# Fitting a small helical binder to an aromatic patch with a charged edge

A surface that mixes exposed aromatic rings with charged side chains poses two problems at once. A binder has to cover the greasy parts closely, and it has to compensate any polar groups that it takes away from water. This site on L-dopachrome isomerase from Hexamitinae is such a surface, built largely from loops and helical segments.

The target sequence is: MPCAIIHSNVNIDQAKSDQLTSEISRVIAKCADKPEAYVMVGYQHVVSLAFGGSNQPAAFVELSSIGALDPDKNKTMSQQISQKFAELLSIDGSRVYVTFTEVKPSNWGFNGTTF

The starting minibinder, 83 residues long, is: SREAEAAAAIRVFVRDFRELLETEEYTEEEVERVVELFAEPFKMTLEKIFGAGNVRAIRRFTERLKRRLRRAGRAYLRELARR

All structures and changes in binding described here are computed, not measured. Each design makes one or more replacements in the incumbent, the best binder so far, and these carry forward only if the design takes its place. Replacements always refer to the binder, and target residues are marked as such.

## Design 1

Q: The replacement p.Glu40Arg reverses a charge in the binder's second helix, where glutamate rests against target Phe110. Does the binder attach better than before?

A: No, it is predicted to attach far less well, and no reliable bound arrangement emerges. Arginine's length or positive charge may suit this spot poorly.

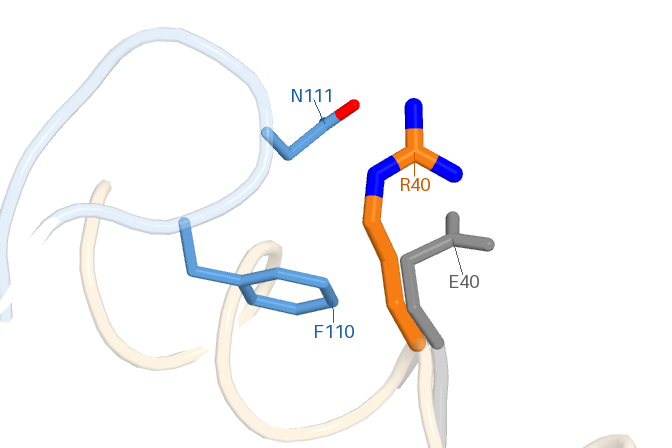
The replacement p.Glu40Arg appears with the old side chain in gray, the new one in orange, and target Phe110 and Asn111 in blue. These views use one predicted model apiece and draw its polar contacts as dashes; the description keeps to bonds found in a majority of the models.

## Design 2

Q: Consider p.Phe13Tyr/p.Glu19Pro/p.Glu24Leu. Binder Phe13 touches target Pro35 and Tyr38, binder Glu19 pairs with target Lys34, and binder Glu24 meets target Pro105 and hydrogen-bonds to target Ser106. True or false: this variant would outperform the incumbent.

A: False, it is expected to underperform badly, and its placement is uncertain. Proline, which lacks the backbone hydrogen a helix needs, is a plausible culprit, though the effects are not separated.

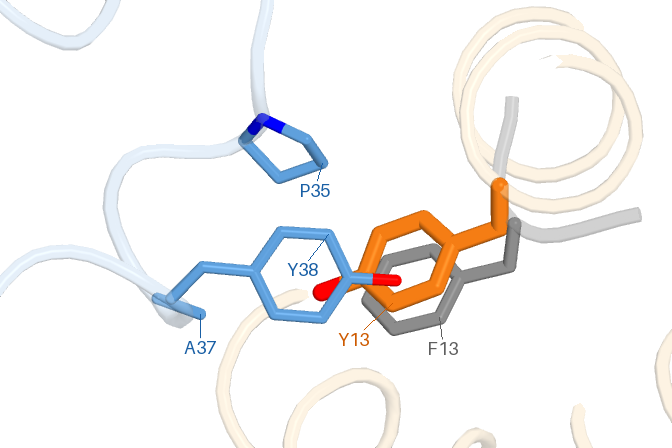
The replacement p.Phe13Tyr is shown with target Pro35, Ala37 and Tyr38.

## Design 3

Q: Imagine the incumbent with p.Phe13Ile/p.Asp16Glu/p.Leu37Ala. Binder Phe13 covers target Pro35 and Tyr38, binder Asp16 pairs with target Lys34 and hydrogen-bonds to target Tyr38, and binder Leu37 touches target Phe110, Thr113 and Phe115. How would affinity compare?

A: Predicted affinity is lower. Isoleucine keeps the same partners, but glutamate loses target Tyr38 and alanine reaches only target Phe115. Binder Glu19 loses its salt bridge, while binder Phe38 gains contact with target Tyr38. The losses probably outweigh that gain.

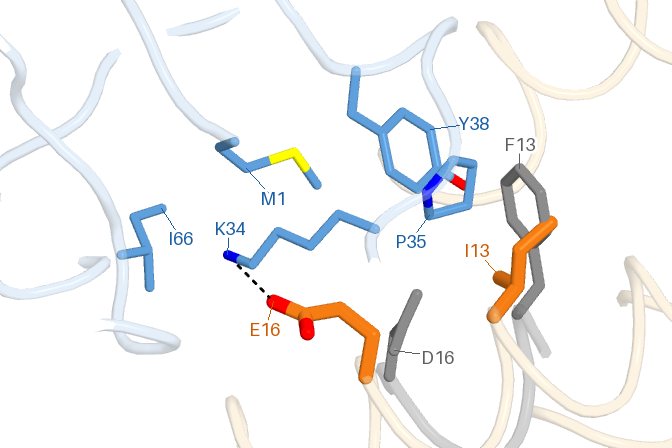
The replacements p.Asp16Glu/p.Phe13Ile appear with target residues including Lys34, Pro35 and Tyr38.

## Design 4

Q: With p.Glu40Ser, a small neutral residue replaces the glutamate lying against target Phe110. What happens to binding?

A: It is predicted to go down, with no dependable picture of the complex. Since serine and arginine both fall short, glutamate itself probably contributes something.

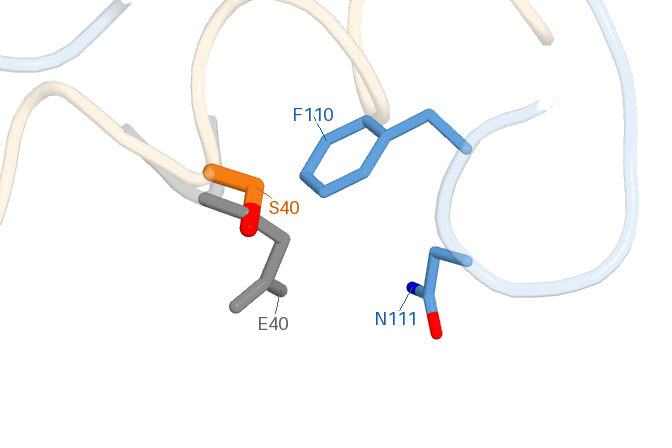
The replacement p.Glu40Ser is shown with target Phe110 and Asn111.

## Design 5

Q: The replacement p.Arg59Glu alters a third-helix residue that has no lasting contact with the target. Does the binder attach better?

A: Yes, it is predicted to attach better, and this design becomes the incumbent. The glutamate makes no lasting contact either, so contacts do not explain the gain. Overall charge or helix stability might matter.

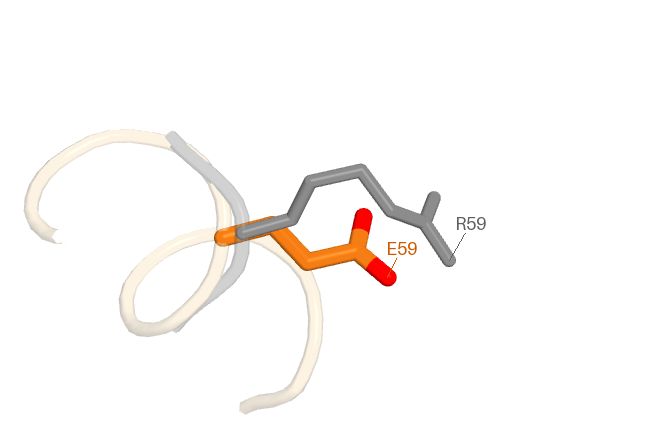
The replacement p.Arg59Glu appears with no target residue near enough to draw.

## Design 6

Q: Take p.Arg15Lys/p.Pro41Thr/p.Lys48Ser. Binder Arg15 engages the side chain and backbone of target Asp33, binder Pro41 touches target Ala37, Tyr38 and Phe110, and binder Lys48 pairs with target Glu36. True or false: this would beat the incumbent.

A: False, computed binding is far weaker. The new lysine and serine hold no stable contacts, and threonine loses target Phe110. Positive charge alone seems unable to reproduce arginine's hold on target Asp33.

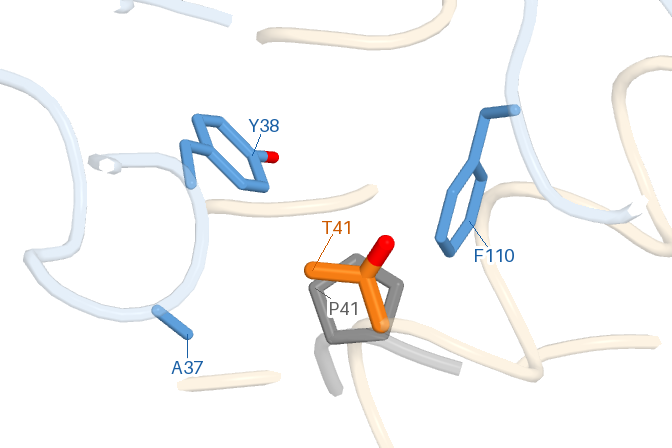
The replacement p.Pro41Thr is shown with target Ala37, Tyr38 and Phe110.

## Design 7

Q: Imagine p.Arg15Asn/p.Glu40Lys/p.Lys48Leu, changing residues that meet target Asp33, Phe110 and Glu36, respectively. How would affinity compare with the incumbent's?

A: Modelled affinity is lower. The lysine lies against target Phe110 and Asn111, but asparagine and leucine find no regular partner. The missing salt bridges may account for the decline.

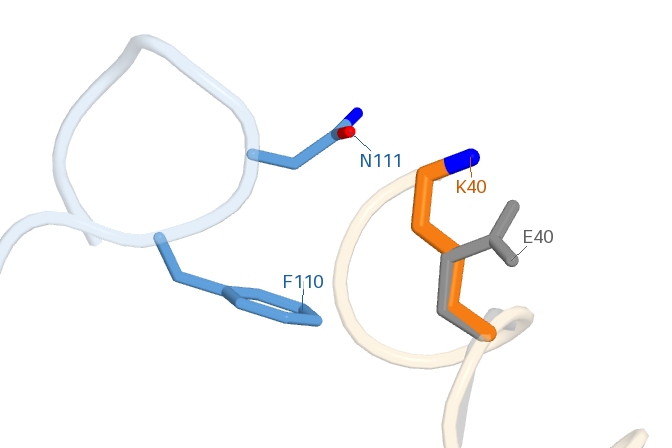
The replacement p.Glu40Lys appears beside target Phe110 and Asn111.

## Design 8

Q: Next is p.Phe13Glu/p.Glu24Lys/p.Leu37Val. The original phenylalanine touches target Pro35 and Tyr38, the glutamate target Pro105 and Ser106, and the leucine target Phe110, Thr113 and Phe115. What happens to binding?

A: It is expected to fall sharply, and the binder cannot be placed reliably. Putting a charge against nonpolar rings and shortening the leucine could both be costly.

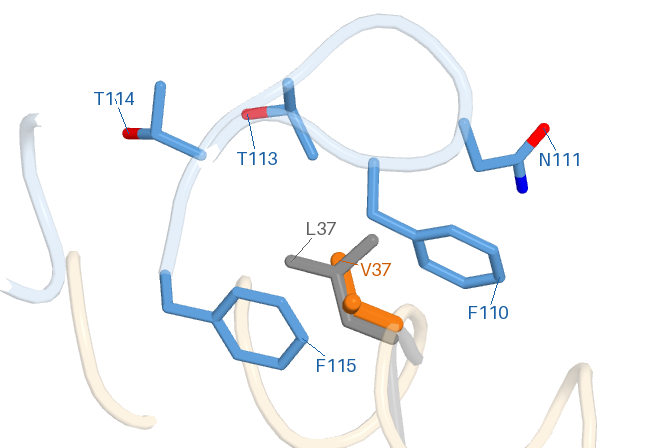
The replacement p.Leu37Val is shown with target residues including Phe110, Thr113 and Phe115.

## Design 9

Q: The replacement p.Val34Ile adds a carbon to a second-helix residue touching target Phe115. Does the binder attach better than before?

A: No, predicted binding is about as before, so the incumbent stays. Isoleucine meets the same ring, and its extra carbon apparently adds little.

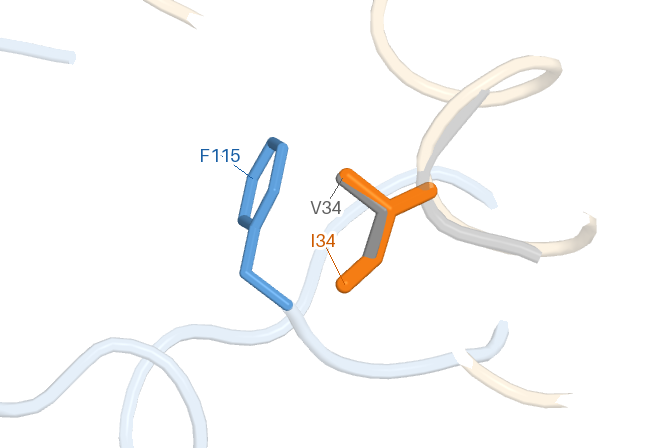
The replacement p.Val34Ile appears beside target Phe115.

## Design 10

Q: Consider p.Glu19Arg/p.Arg33Gly/p.Val34Tyr. Binder Glu19 pairs with target Lys34, binder Arg33 touches target Thr113 and hydrogen-bonds to the backbone of target Thr114 and Phe115, and binder Val34 meets that last ring. True or false: this would outperform the incumbent.

A: False, it is predicted to do far worse, with no trustworthy bound structure. Repulsion from target Lys34, a helix loosened by glycine and crowding by tyrosine are all possible causes.

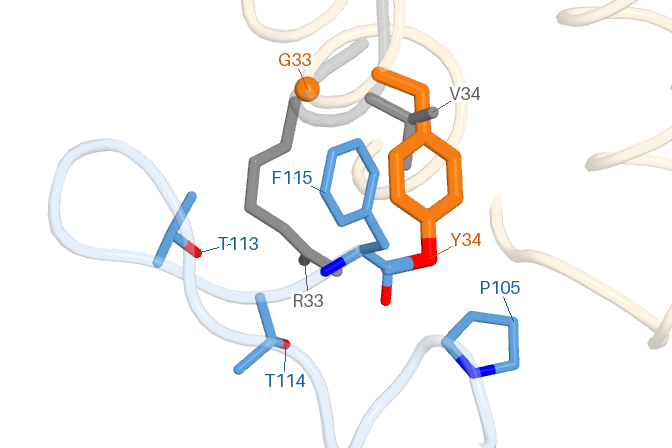
The replacements p.Val34Tyr/p.Arg33Gly are shown with target Pro105, Thr113, Thr114 and Phe115.

## Design 11

Q: Imagine a binder differing from the incumbent only by p.Phe13Tyr, at the first-helix ring that covers target Pro35 and Tyr38. How would its affinity compare?

A: Predicted affinity is higher, and tyrosine joins binder Glu59 in the incumbent. Its partners are unchanged, so contacts alone do not explain the gain, though the hydroxyl may suit a partly exposed position. Design 2 probably suffers from its other replacements.

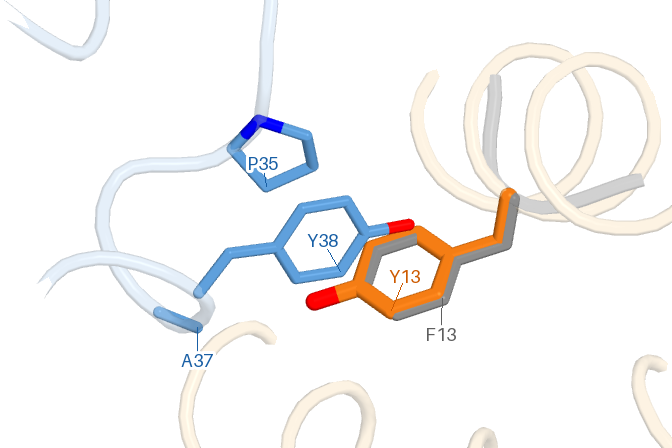
The replacement p.Phe13Tyr appears with target Pro35, Ala37 and Tyr38.

## Design 12

Q: Take p.Tyr26Val/p.Leu37Val/p.Pro41Met. Binder Tyr26, in a loop, hydrogen-bonds to the backbone of target Phe115. The leucine touches target Phe110, Thr113 and Phe115, and the proline target Ala37, Tyr38 and Phe110. What happens to binding?

A: Computed binding drops steeply. Binder Val26 disengages, binder Val37 keeps only target Phe115, and binder Glu24 loses its hydrogen bonds to target Ser106. Methionine newly reaches target Met1 and Phe115, apparently without making up the difference.

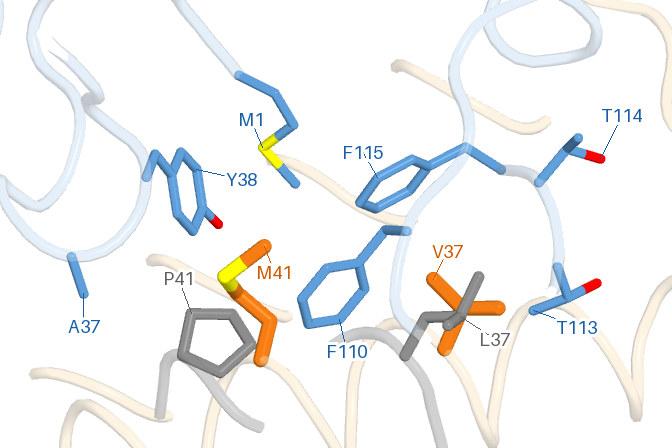
The replacements p.Pro41Met/p.Leu37Val are shown with target residues including Met1, Tyr38, Phe110 and Phe115.

## Design 13

Q: Now comes p.Val34Leu/p.Pro41Leu/p.Lys48Arg. In the incumbent, the valine only grazes target Phe115, the proline meets target Ala37, Tyr38 and Phe110, and the lysine pairs with target Glu36. Does the binder attach better?

A: Yes, it is predicted to attach better, and all three replacements carry forward. Binder Leu34 settles against target Phe115, and binder Leu41 against target Tyr38 and Phe110. The arginine has no stable partner, and some contact with target Pro105 and Ser106 is lost. A closer nonpolar fit is plausible, but no single replacement can claim the credit.

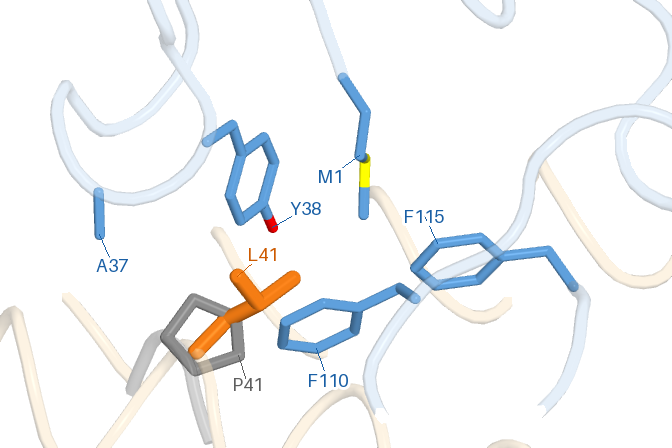
The replacement p.Pro41Leu appears with target Met1, Ala37, Tyr38, Phe110 and Phe115.

## Design 14

Q: The replacements p.Arg15Tyr/p.Glu40Thr/p.Met44Trp change the partners of target Asp33, Phe110 and Ala37, respectively. True or false: this variant would beat the incumbent.

A: False, it is expected to bind much more weakly. Tyrosine makes no lasting contact, threonine still meets target Phe110, and tryptophan only brushes target Ala37. Losing the arginine's salt bridge probably contributes.

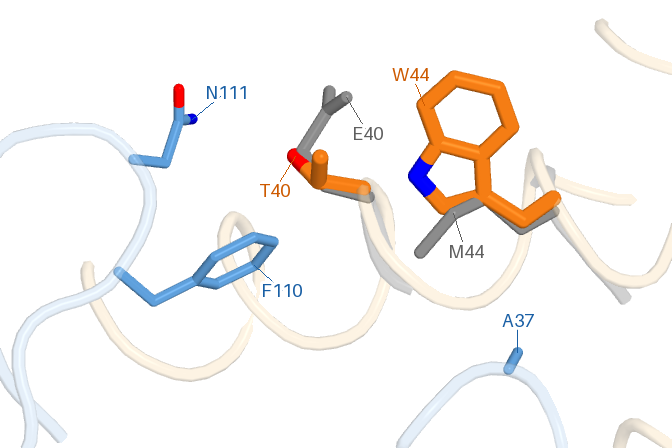
The replacements p.Glu40Thr/p.Met44Trp are shown with target Ala37, Phe110 and Asn111.

## Design 15

Q: Imagine p.Tyr13Gln/p.Glu19Ile/p.Arg33Lys. The tyrosine covers target Pro35 and Tyr38, the glutamate pairs with target Lys34, and the arginine engages target Thr113 and Thr114. How would affinity compare?

A: Predicted affinity is far lower, and the binding geometry is unresolved. Giving up both a ring and a salt bridge may undermine the first helix's grip.

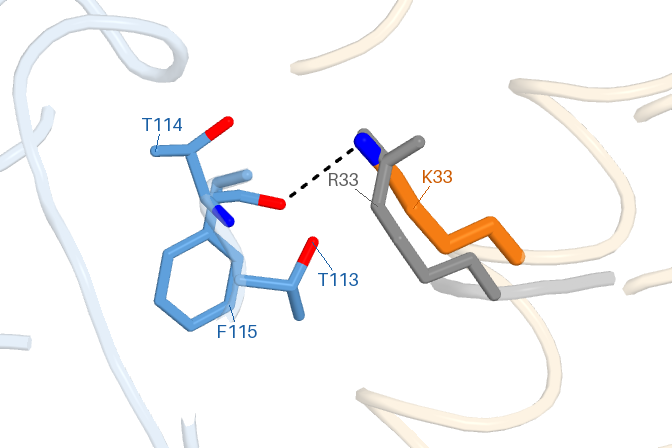
The replacement p.Arg33Lys appears with target Thr113, Thr114 and Phe115.

## Design 16

Q: With p.Leu41Phe, a ring replaces the leucine resting on target Tyr38 and Phe110. What happens to binding?

A: It is predicted to go down. Phenylalanine additionally reaches target Met1, Ala37 and Phe115, but binder Glu40 loses touch with target Phe110. The rigid ring may displace its neighbour, so wider contact need not mean a better fit.

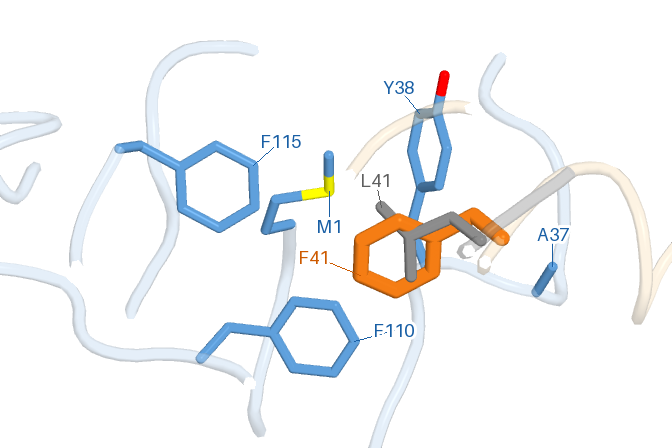
The replacement p.Leu41Phe is shown with target Met1, Ala37, Tyr38, Phe110 and Phe115.

## Design 17

Q: The replacement p.Arg33Ile changes a residue that leans on target Thr113 and hydrogen-bonds to the backbone of target Thr114. Does the binder attach better?

A: No, modelled binding is about the same, and the incumbent stays. Isoleucine keeps target Thr113 but loses the hydrogen bond, while binder Arg48 gains a salt bridge to target Glu36. The lost bond may be worth little, or the new bridge may offset it.

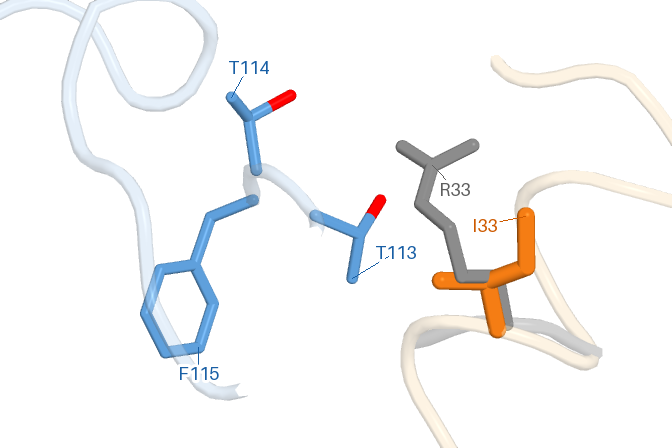
The replacement p.Arg33Ile appears with target Thr113, Thr114 and Phe115.

## What this target wants from a binder

The best overall is design 13, which carries p.Phe13Tyr/p.Val34Leu/p.Pro41Leu/p.Lys48Arg/p.Arg59Glu. It is predicted to bind far better than the starting binder, and its interface is modelled with confidence.

Its sequence is: SREAEAAAAIRVYVRDFRELLETEEYTEEEVERLVELFAELFKMTLERIFGAGNVRAIERFTERLKRRLRRAGRAYLRELARR

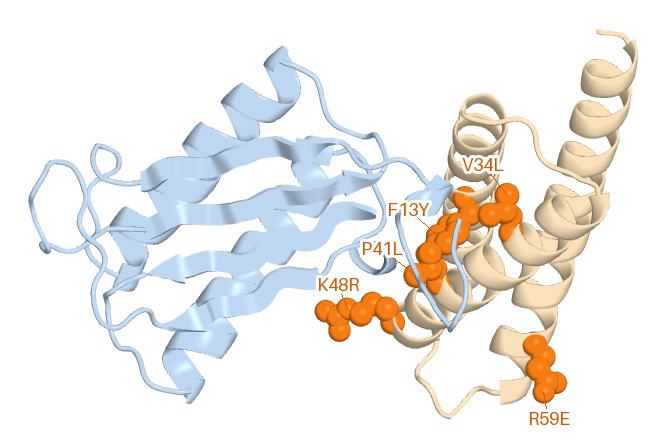
The final complex shows the target in pale blue and the binder in pale orange, with side chains that differ from the start as orange spheres.

The predictions favor a nonpolar face on the binder's second helix. Leucines at positions 34, 37 and 41 together cover target Tyr38, Phe110 and Phe115, supported by binder Phe38 and Met44. Size appears to matter, since leucine is preferred to phenylalanine at 41, and every design that shortens position 37 loses ground, always alongside other replacements.

On the first helix, they favor an aromatic residue at 13, tyrosine over phenylalanine, against target Pro35 and Tyr38. Complementary charges sit nearby, with binder Arg15 facing target Asp33 and binder Asp16 and Glu19 facing target Lys34, although none of these is tested alone. Glutamate is the preferred residue at binder position 40, position 33 tolerates isoleucine, and glutamate at 59 helps from outside the interface.

The predictions argue against arginine or serine at binder position 40, and against combinations that remove the ring at 13, break the first helix's salt bridges, or put proline at 19 or glycine at 33.